# Reading a Binder Interface, One Replacement at a Time

Target, a pyridoxamine 5'-phosphate oxidase family protein from Microbacterium (possibly one domain of it): MGTVDINAVAEHARAYGFAYLITITKHQRVHTSVVHPEFTDHAVTIPGASDRARTNAGAHPDVSLVWPPPNATGYSLIVDGTADGQDAAALRIAPSRAILHRPATEPTAPGAGDGCVQDCIEL

Starting binder, a 65-residue minibinder: SDDEDDFDFFDVDFSEFNGKYSLAEDLEMLIQALESLASFAKGKMRKRLKRALRYLYKKLKKAIS

Everything here is computed, not measured: the structures and the binding outcomes alike are a model's predictions, based on how it rates the interface.

The site on the target is mostly a face of β-strands. Its middle is greasy, with I22, I24, V30, V66, I78 and I99. Around that lie polar and charged residues: R29, H31, R52, R97, S76 and H101. F18, Y20 and V34 add a partly aromatic patch.

The binder meets this face with a short strand near its N-terminus, a loop, and two helices. In the starting design, binder D11 pairs backbone to backbone with the target's T32, while binder L37 sits among I22, S64, V66 and I78. Each variant below changes the best design so far. Try to guess each result before reading on.

## The strand's leading edge and the end of helix 1

What happens if the binder's F9 and F10 become smaller or more polar, as F9V and F10Q? F9, in the loop before the strand, lies against the target's R29. F10, at the strand's start, only grazes T32.

Prediction: predicted affinity is essentially unchanged, and the starting design stays the best so far. V9 has no steady contact, and Q10 merely brushes H31. Nearby, binder D13 gains backbone pairing with T32 and V34, but M29 lets go of F18 and Q32 of P69. These gains and losses may roughly cancel.

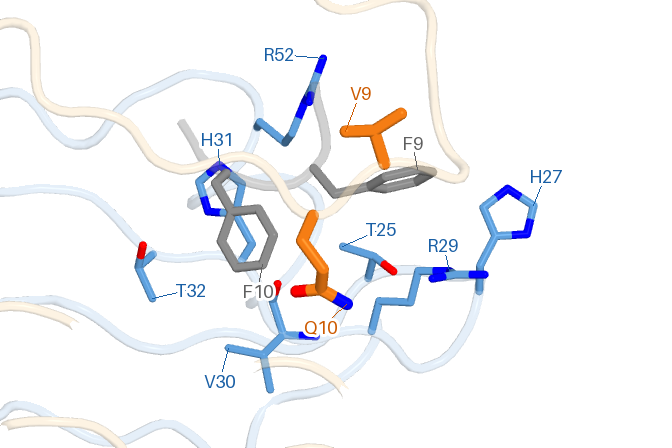
Close-up of F9V and F10Q, with the old side chains gray, the new ones orange and the target's residues, including R29, H31 and T32, blue. Only one of the repeated predictions is pictured each time, with dashes for its possible hydrogen bonds; only those that persist from model to model count as bonds in the text.

Next, at the end of helix 1, can a much smaller side chain replace an aromatic one? The variant is F40V. F40 rests against the target's I78, I99 and H101.

Prediction: predicted affinity is higher, so V40 is carried forward. V40 still touches I78 and I99, adds R97, and makes a backbone hydrogen bond to R97. Binder S39 now reaches H101, although M29 loses F18 and L49 loses V30. A compact aliphatic side chain probably suits this greasy spot better than a bulky ring.

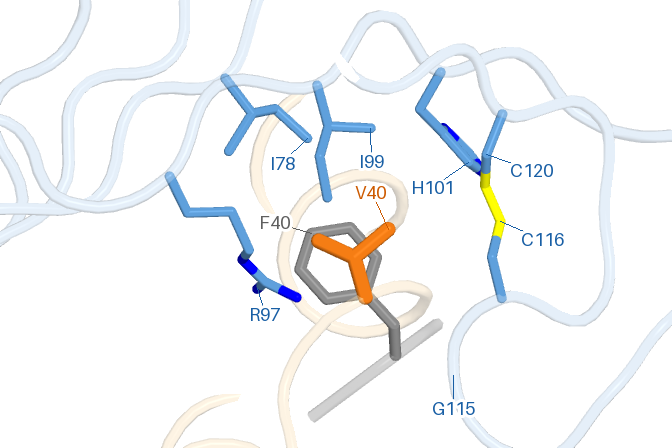
Close-up of F40V beside the target's I78, R97, I99 and H101.

Back on the strand, what does F10I do by itself? In the best design so far, F10 packs against the target's V30.

Prediction: there is no real change in predicted affinity, and F10 stays. I10 keeps V30 and adds T32, while D13 picks up S33 and V40 picks up H101. One greasy side chain has replaced another, which may be why the effect is so small.

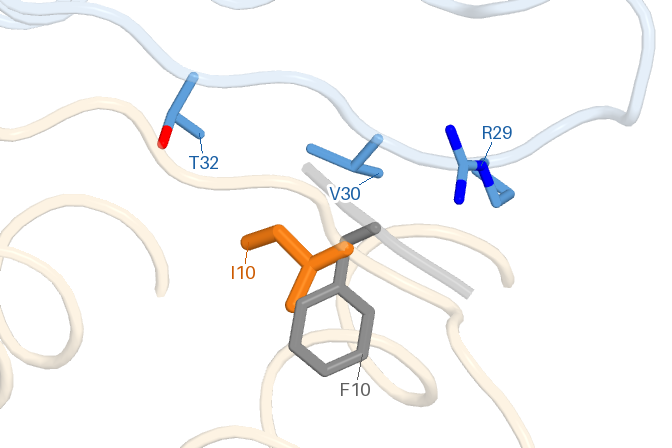
Close-up of F10I with the target's R29, V30 and T32.

## The loop at F17 and the middle of helix 1

Now two replacements together: F17L in the loop and S36P in helix 1. F17 lies between the target's F18 and V34. S36 touches H101 and hydrogen-bonds to it. Does the interface tolerate both?

Prediction: predicted affinity is lower, and neither replacement is kept. L17 holds F18 but loses V34. P36 touches S76 and H101 without the hydrogen bond, while S39 loses H101 and V40 loses I78. Proline's side chain has no polar group to replace serine's hydroxyl, which may contribute, but the pair cannot be separated here.

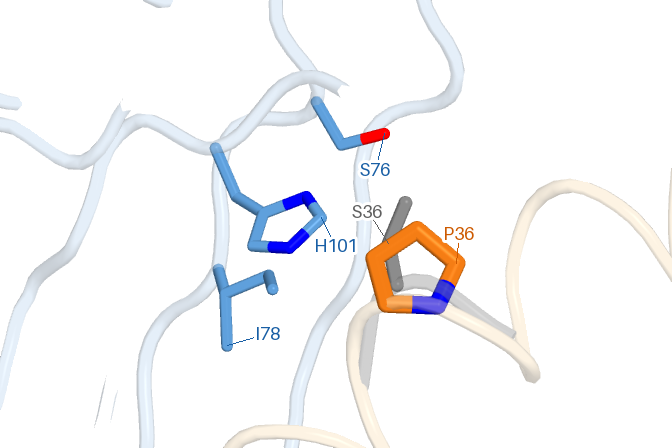
Close-up of S36P near the target's S76, I78 and H101.

How much does trimming matter in D13S with L37V? On the strand, D13 just grazes the target's V34. In helix 1, L37 packs against I22, S64 and V66.

Prediction: predicted affinity holds level, and the best design so far stands. S13 makes no steady contact, while V37 trades S64 for I78 and keeps I22 and V66. Valine is smaller than leucine but just as greasy, so it plausibly still fits this pocket. Elsewhere, M29 regains F18 as F17 loses it.

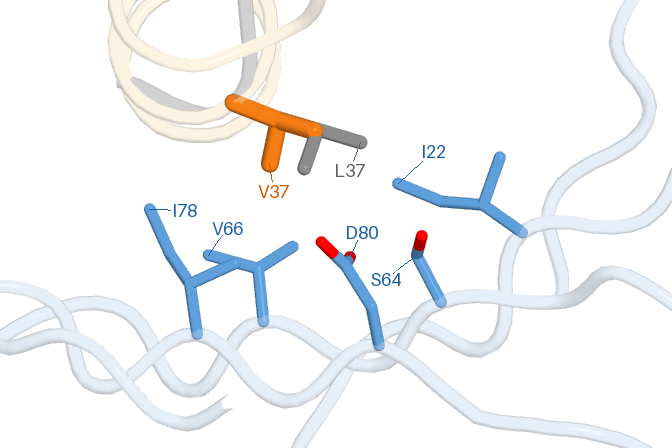
Close-up of L37V among the target's I22, S64, V66 and I78.

What about E16Y in the loop, paired with L34I in helix 1? E16 lightly touches the target's V34 and H36, and L34 packs on I22.

Prediction: predicted affinity barely moves, so both original residues remain. Y16 finds no steady partner, and I34 only skims I22 and T32. The pair gives up little because E16 was making little contact to begin with, or so the model suggests.

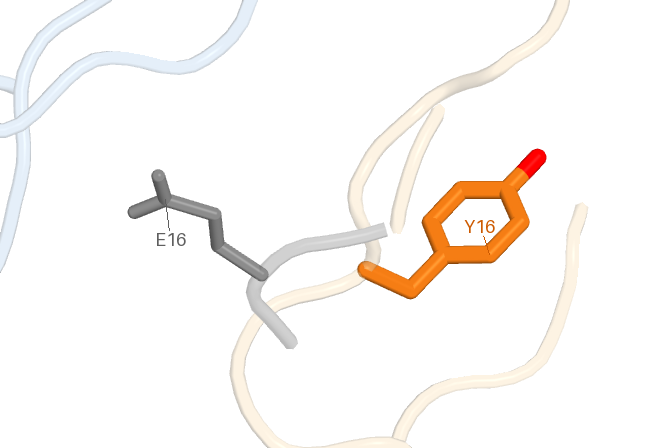
Close-up of E16Y, with the old binder laid onto the new pose; no target residue is close enough to be drawn.

## The strand's charged rim

F10I returns, this time with D11E. F10 packs on the target's V30, and D11 on H31. Does one extra carbon in an acidic side chain matter?

Prediction: predicted affinity is higher, and both replacements are carried forward. E11 keeps H31, pairs backbone to backbone with V30 and T32, and forms a salt bridge with R52. I10 touches V30 and T32. Since F10I alone changes little, the gain likely depends on E11, whose longer acidic side chain may reach R52 better. D11E is not tested alone, so a joint effect remains possible.

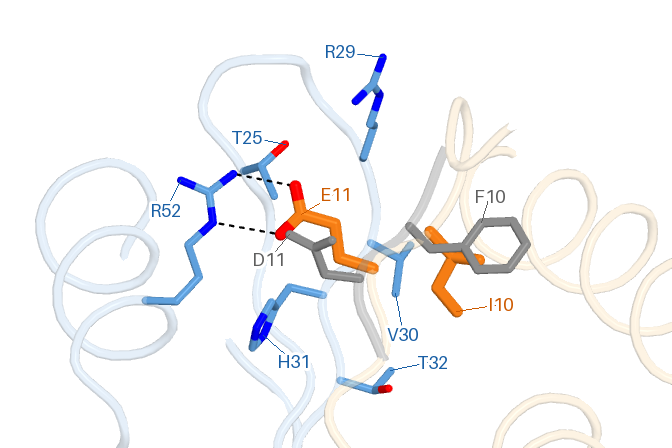
Close-up of D11E and F10I with the target's V30, H31, T32 and R52.

Can a branched aliphatic residue do the work of the loop's aromatic one? The variant is F17I, and F17 again sits against the target's F18 and V34.

Prediction: predicted affinity is lower, so F17 stays. Yet I17 touches the same two residues, and the only listed loss is a hydrogen bond between binder S36 and target S76. The contacts explain little; the missing aromatic ring next to F18 is one possible reason.

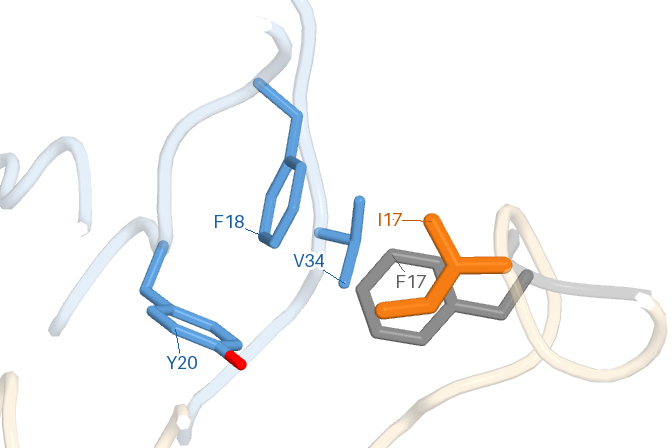
Close-up of F17I near the target's F18, Y20 and V34.

Consider E11N together with S36T. E11 has its strand pairing, its contact with the target's H31 and its salt bridge to R52. S36 touches H101 and hydrogen-bonds to both S76 and H101.

Prediction: predicted affinity is lower, and both replacements are dropped. N11 keeps only a backbone hydrogen bond to H31, and T36 packs on I78 and H101 without hydrogen bonds. Asparagine is shorter and uncharged, so losing the bridge to R52 is a plausible part of the cost. How much belongs to T36 is unclear.

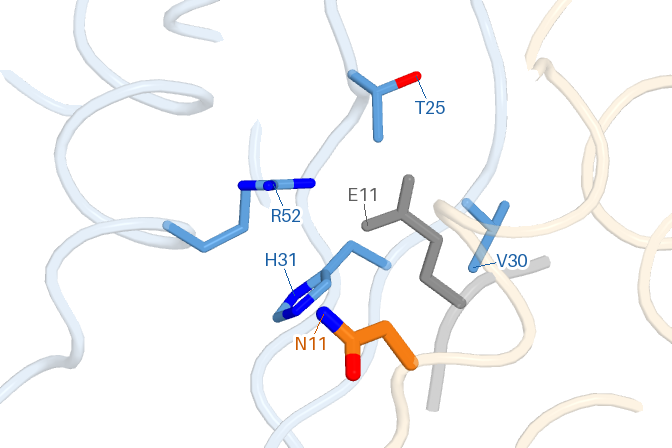
Close-up of E11N with the target's V30, H31 and R52.

What if two polar residues go at once, in D8P and S39A? D8, in the N-terminal loop, has a salt bridge and a backbone hydrogen bond to the target's R29. S39, in helix 1, packs on H101.

Prediction: predicted affinity is about the same, and the best design so far is kept. P8 only grazes R29, while A39 still packs on H101. The bridge to R29 appears to add little in this model, perhaps because it lies at the edge.

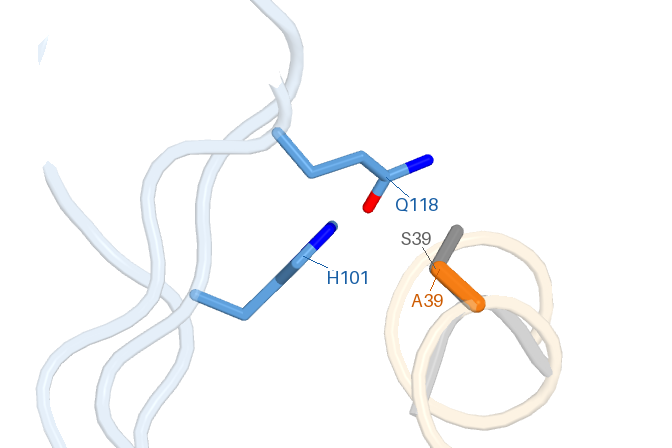
Close-up of S39A beside the target's H101 and Q118.

Now E11Q, which keeps the length of E11 but removes its charge, joined by L34V. E11 bridges to the target's R52, packs on H31 and pairs with V30 and T32. L34 touches I22 and T32.

Prediction: predicted affinity is nearly unmoved, so neither replacement is adopted. Q11 keeps the strand pairing and H31, and hydrogen-bonds to R52. V34 loses steady contact. A long polar side chain may serve at position 11 even without a charge.

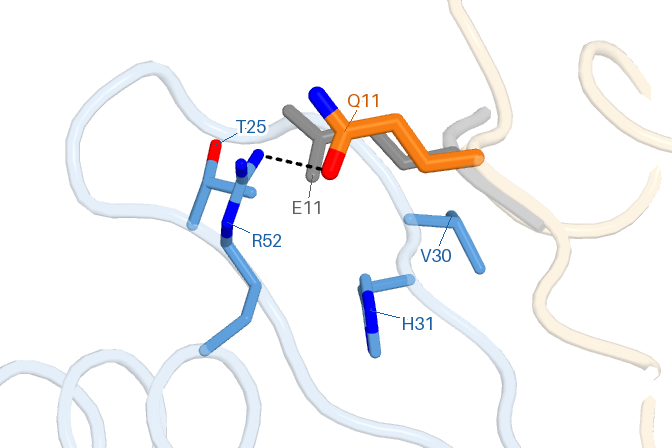
Close-up of E11Q with the target's V30, H31 and R52.

## Both ends of the strand, the loop and the start of helix 1

What do F9Q and V12A do together? F9 pairs through its backbone with the target's V30, and V12 barely meets T32.

Prediction: predicted affinity is higher, and both replacements are carried forward. Oddly, contacts do not improve: Q9 lightly touches R29 and V30, and A12 still only grazes T32. Polar glutamine may suit an exposed edge better than phenylalanine, but the contacts do not settle it, and neither replacement is isolated.

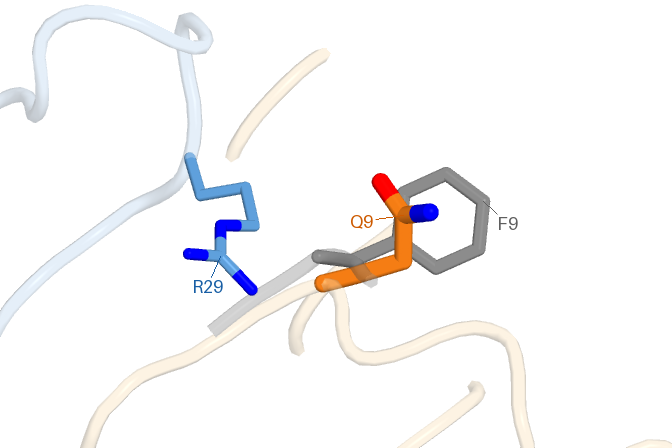
Close-up of F9Q beside the target's R29.

S39A now comes alone. S39 packs on the target's H101 and hydrogen-bonds to Q118. Is that bond worth much?

Prediction: predicted affinity stays put, and S39 remains. A39 loses the hydrogen bond but keeps H101, so the small side chain's contact seems to be enough.

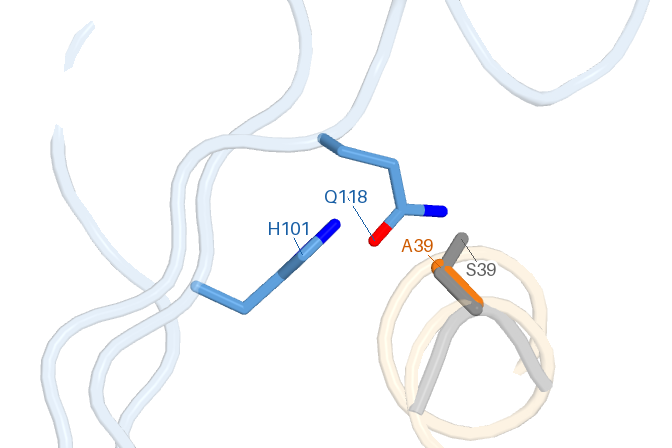
Close-up of S39A with the target's H101 and Q118.

Next, F17Q in the loop comes with L30A in helix 1. F17 covers the target's F18 and V34, while L30 packs on Y20 and T32.

Prediction: predicted affinity is lower, and both original residues stay. Q17 keeps V34 but loses F18, and A30 keeps Y20 but loses T32. Several new polar contacts, including a salt bridge from binder D8 to R52, do not make up for it. Less greasy surface at both positions is a likely cause, though the shares are unknown.

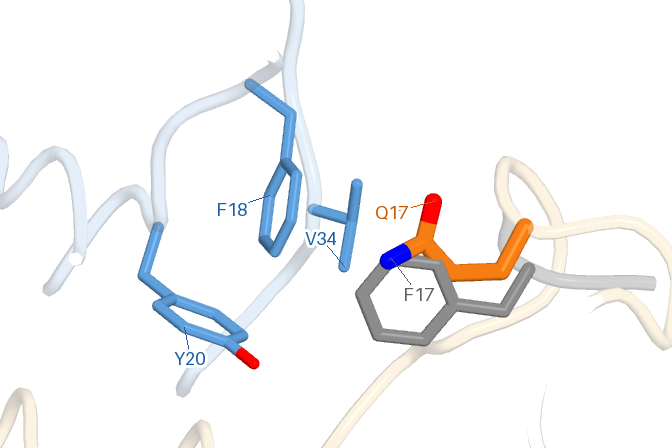
Close-up of F17Q with the target's F18, Y20 and V34.

D8P returns, now with A41S in the loop between the helices. D8 just touches the target's R29, and A41 just touches R97. Does either matter?

Prediction: no meaningful shift in predicted affinity, so nothing is carried forward. P8 makes a backbone hydrogen bond to R29, S41 has no steady contact, and M29 loses F18. Both positions held only light contacts, which fits the small effect.

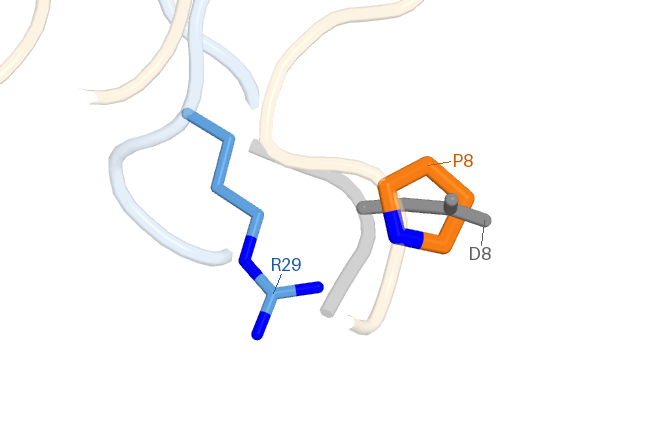
Close-up of D8P beside the target's R29.

What if F17 keeps its ring but gains a hydroxyl, as F17Y, while A12T enlarges the strand? F17 touches the target's F18 and V34, and A12 only skims T32.

Prediction: predicted affinity is much lower, and both replacements are rejected. Y17 keeps F18 but loses V34, and T12 touches no more than A12 did. The strand also loosens: I10 loses V30, E11 its backbone pairing with V30, and D13 its pairing with T32. Tyrosine's added polarity may fit poorly here, but T12 could equally be involved.

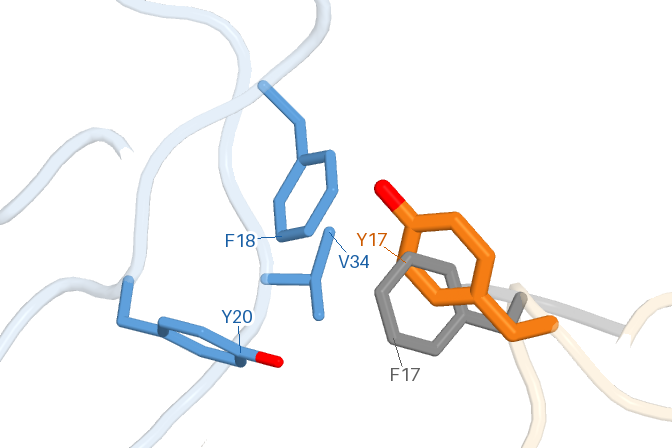
Close-up of F17Y with the target's F18, Y20 and V34.

Finally for this region, D26I at the start of helix 1. D26 scarcely touches the target's Y20. Would a greasy residue do better?

Prediction: predicted affinity is much lower, and D26 stays. I26 has no steady contact. Far from the replacement, I10 loses V30, and E11 loses H31 and its pairing with V30. The contacts at position 26 cannot explain so large a drop; an exposed greasy side chain may disturb the binder itself.

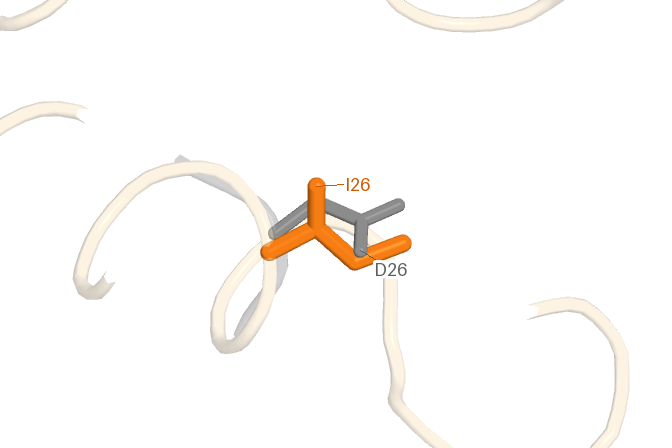
Close-up of D26I; no target residue is close enough to be drawn.

## The whole interface

The best design overall carries F9Q, F10I, D11E, V12A and F40V, and its predicted affinity is far higher than the starting design's.

Final design: SDDEDDFDQIEADFSEFNGKYSLAEDLEMLIQALESLASVAKGKMRKRLKRALRYLYKKLKKAIS

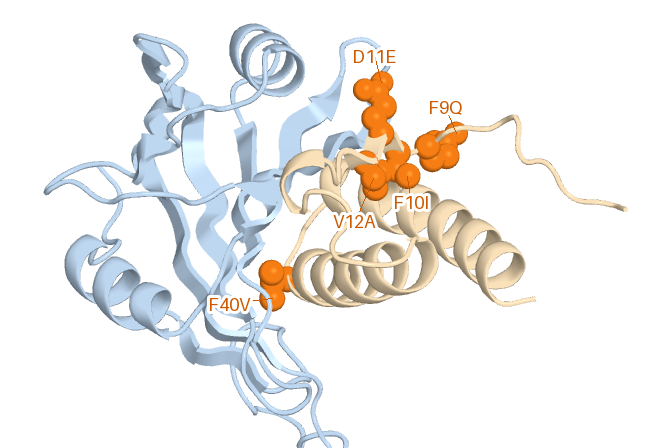
The whole final complex, with the target pale blue, the binder pale orange and the side chains that differ from the start shown as orange spheres.

## What this target wants from a binder

The predictions favor a greasy core framed by well-placed polar groups. At binder position 40, a compact valine against the target's I78 and I99 is preferred to phenylalanine, the clearest single gain. At position 17, keep phenylalanine against F18 and V34: isoleucine lowers predicted affinity alone, and leucine, glutamine and tyrosine do so in company. L30 and L37 also fill the greasy face; L37 seems to tolerate valine, while trimming L30 is tested only alongside a loss at F17.

On the strand, position 11 favors a long polar side chain that reaches R52. Glutamate is the choice carried forward, glutamine appears tolerated, and the shorter asparagine coincides with a loss. S36, which hydrogen-bonds to S76 and H101, is best left alone, although both of its replacements were tested in pairs. Positions 8 and 39 look forgiving.

Avoid placing a greasy residue at position 26, where it gains no contact and predicted affinity falls sharply. Be cautious, too, about judging a replacement by its own contacts alone: the benefit of F9Q with V12A and the harm of D26I both go beyond what those contacts show.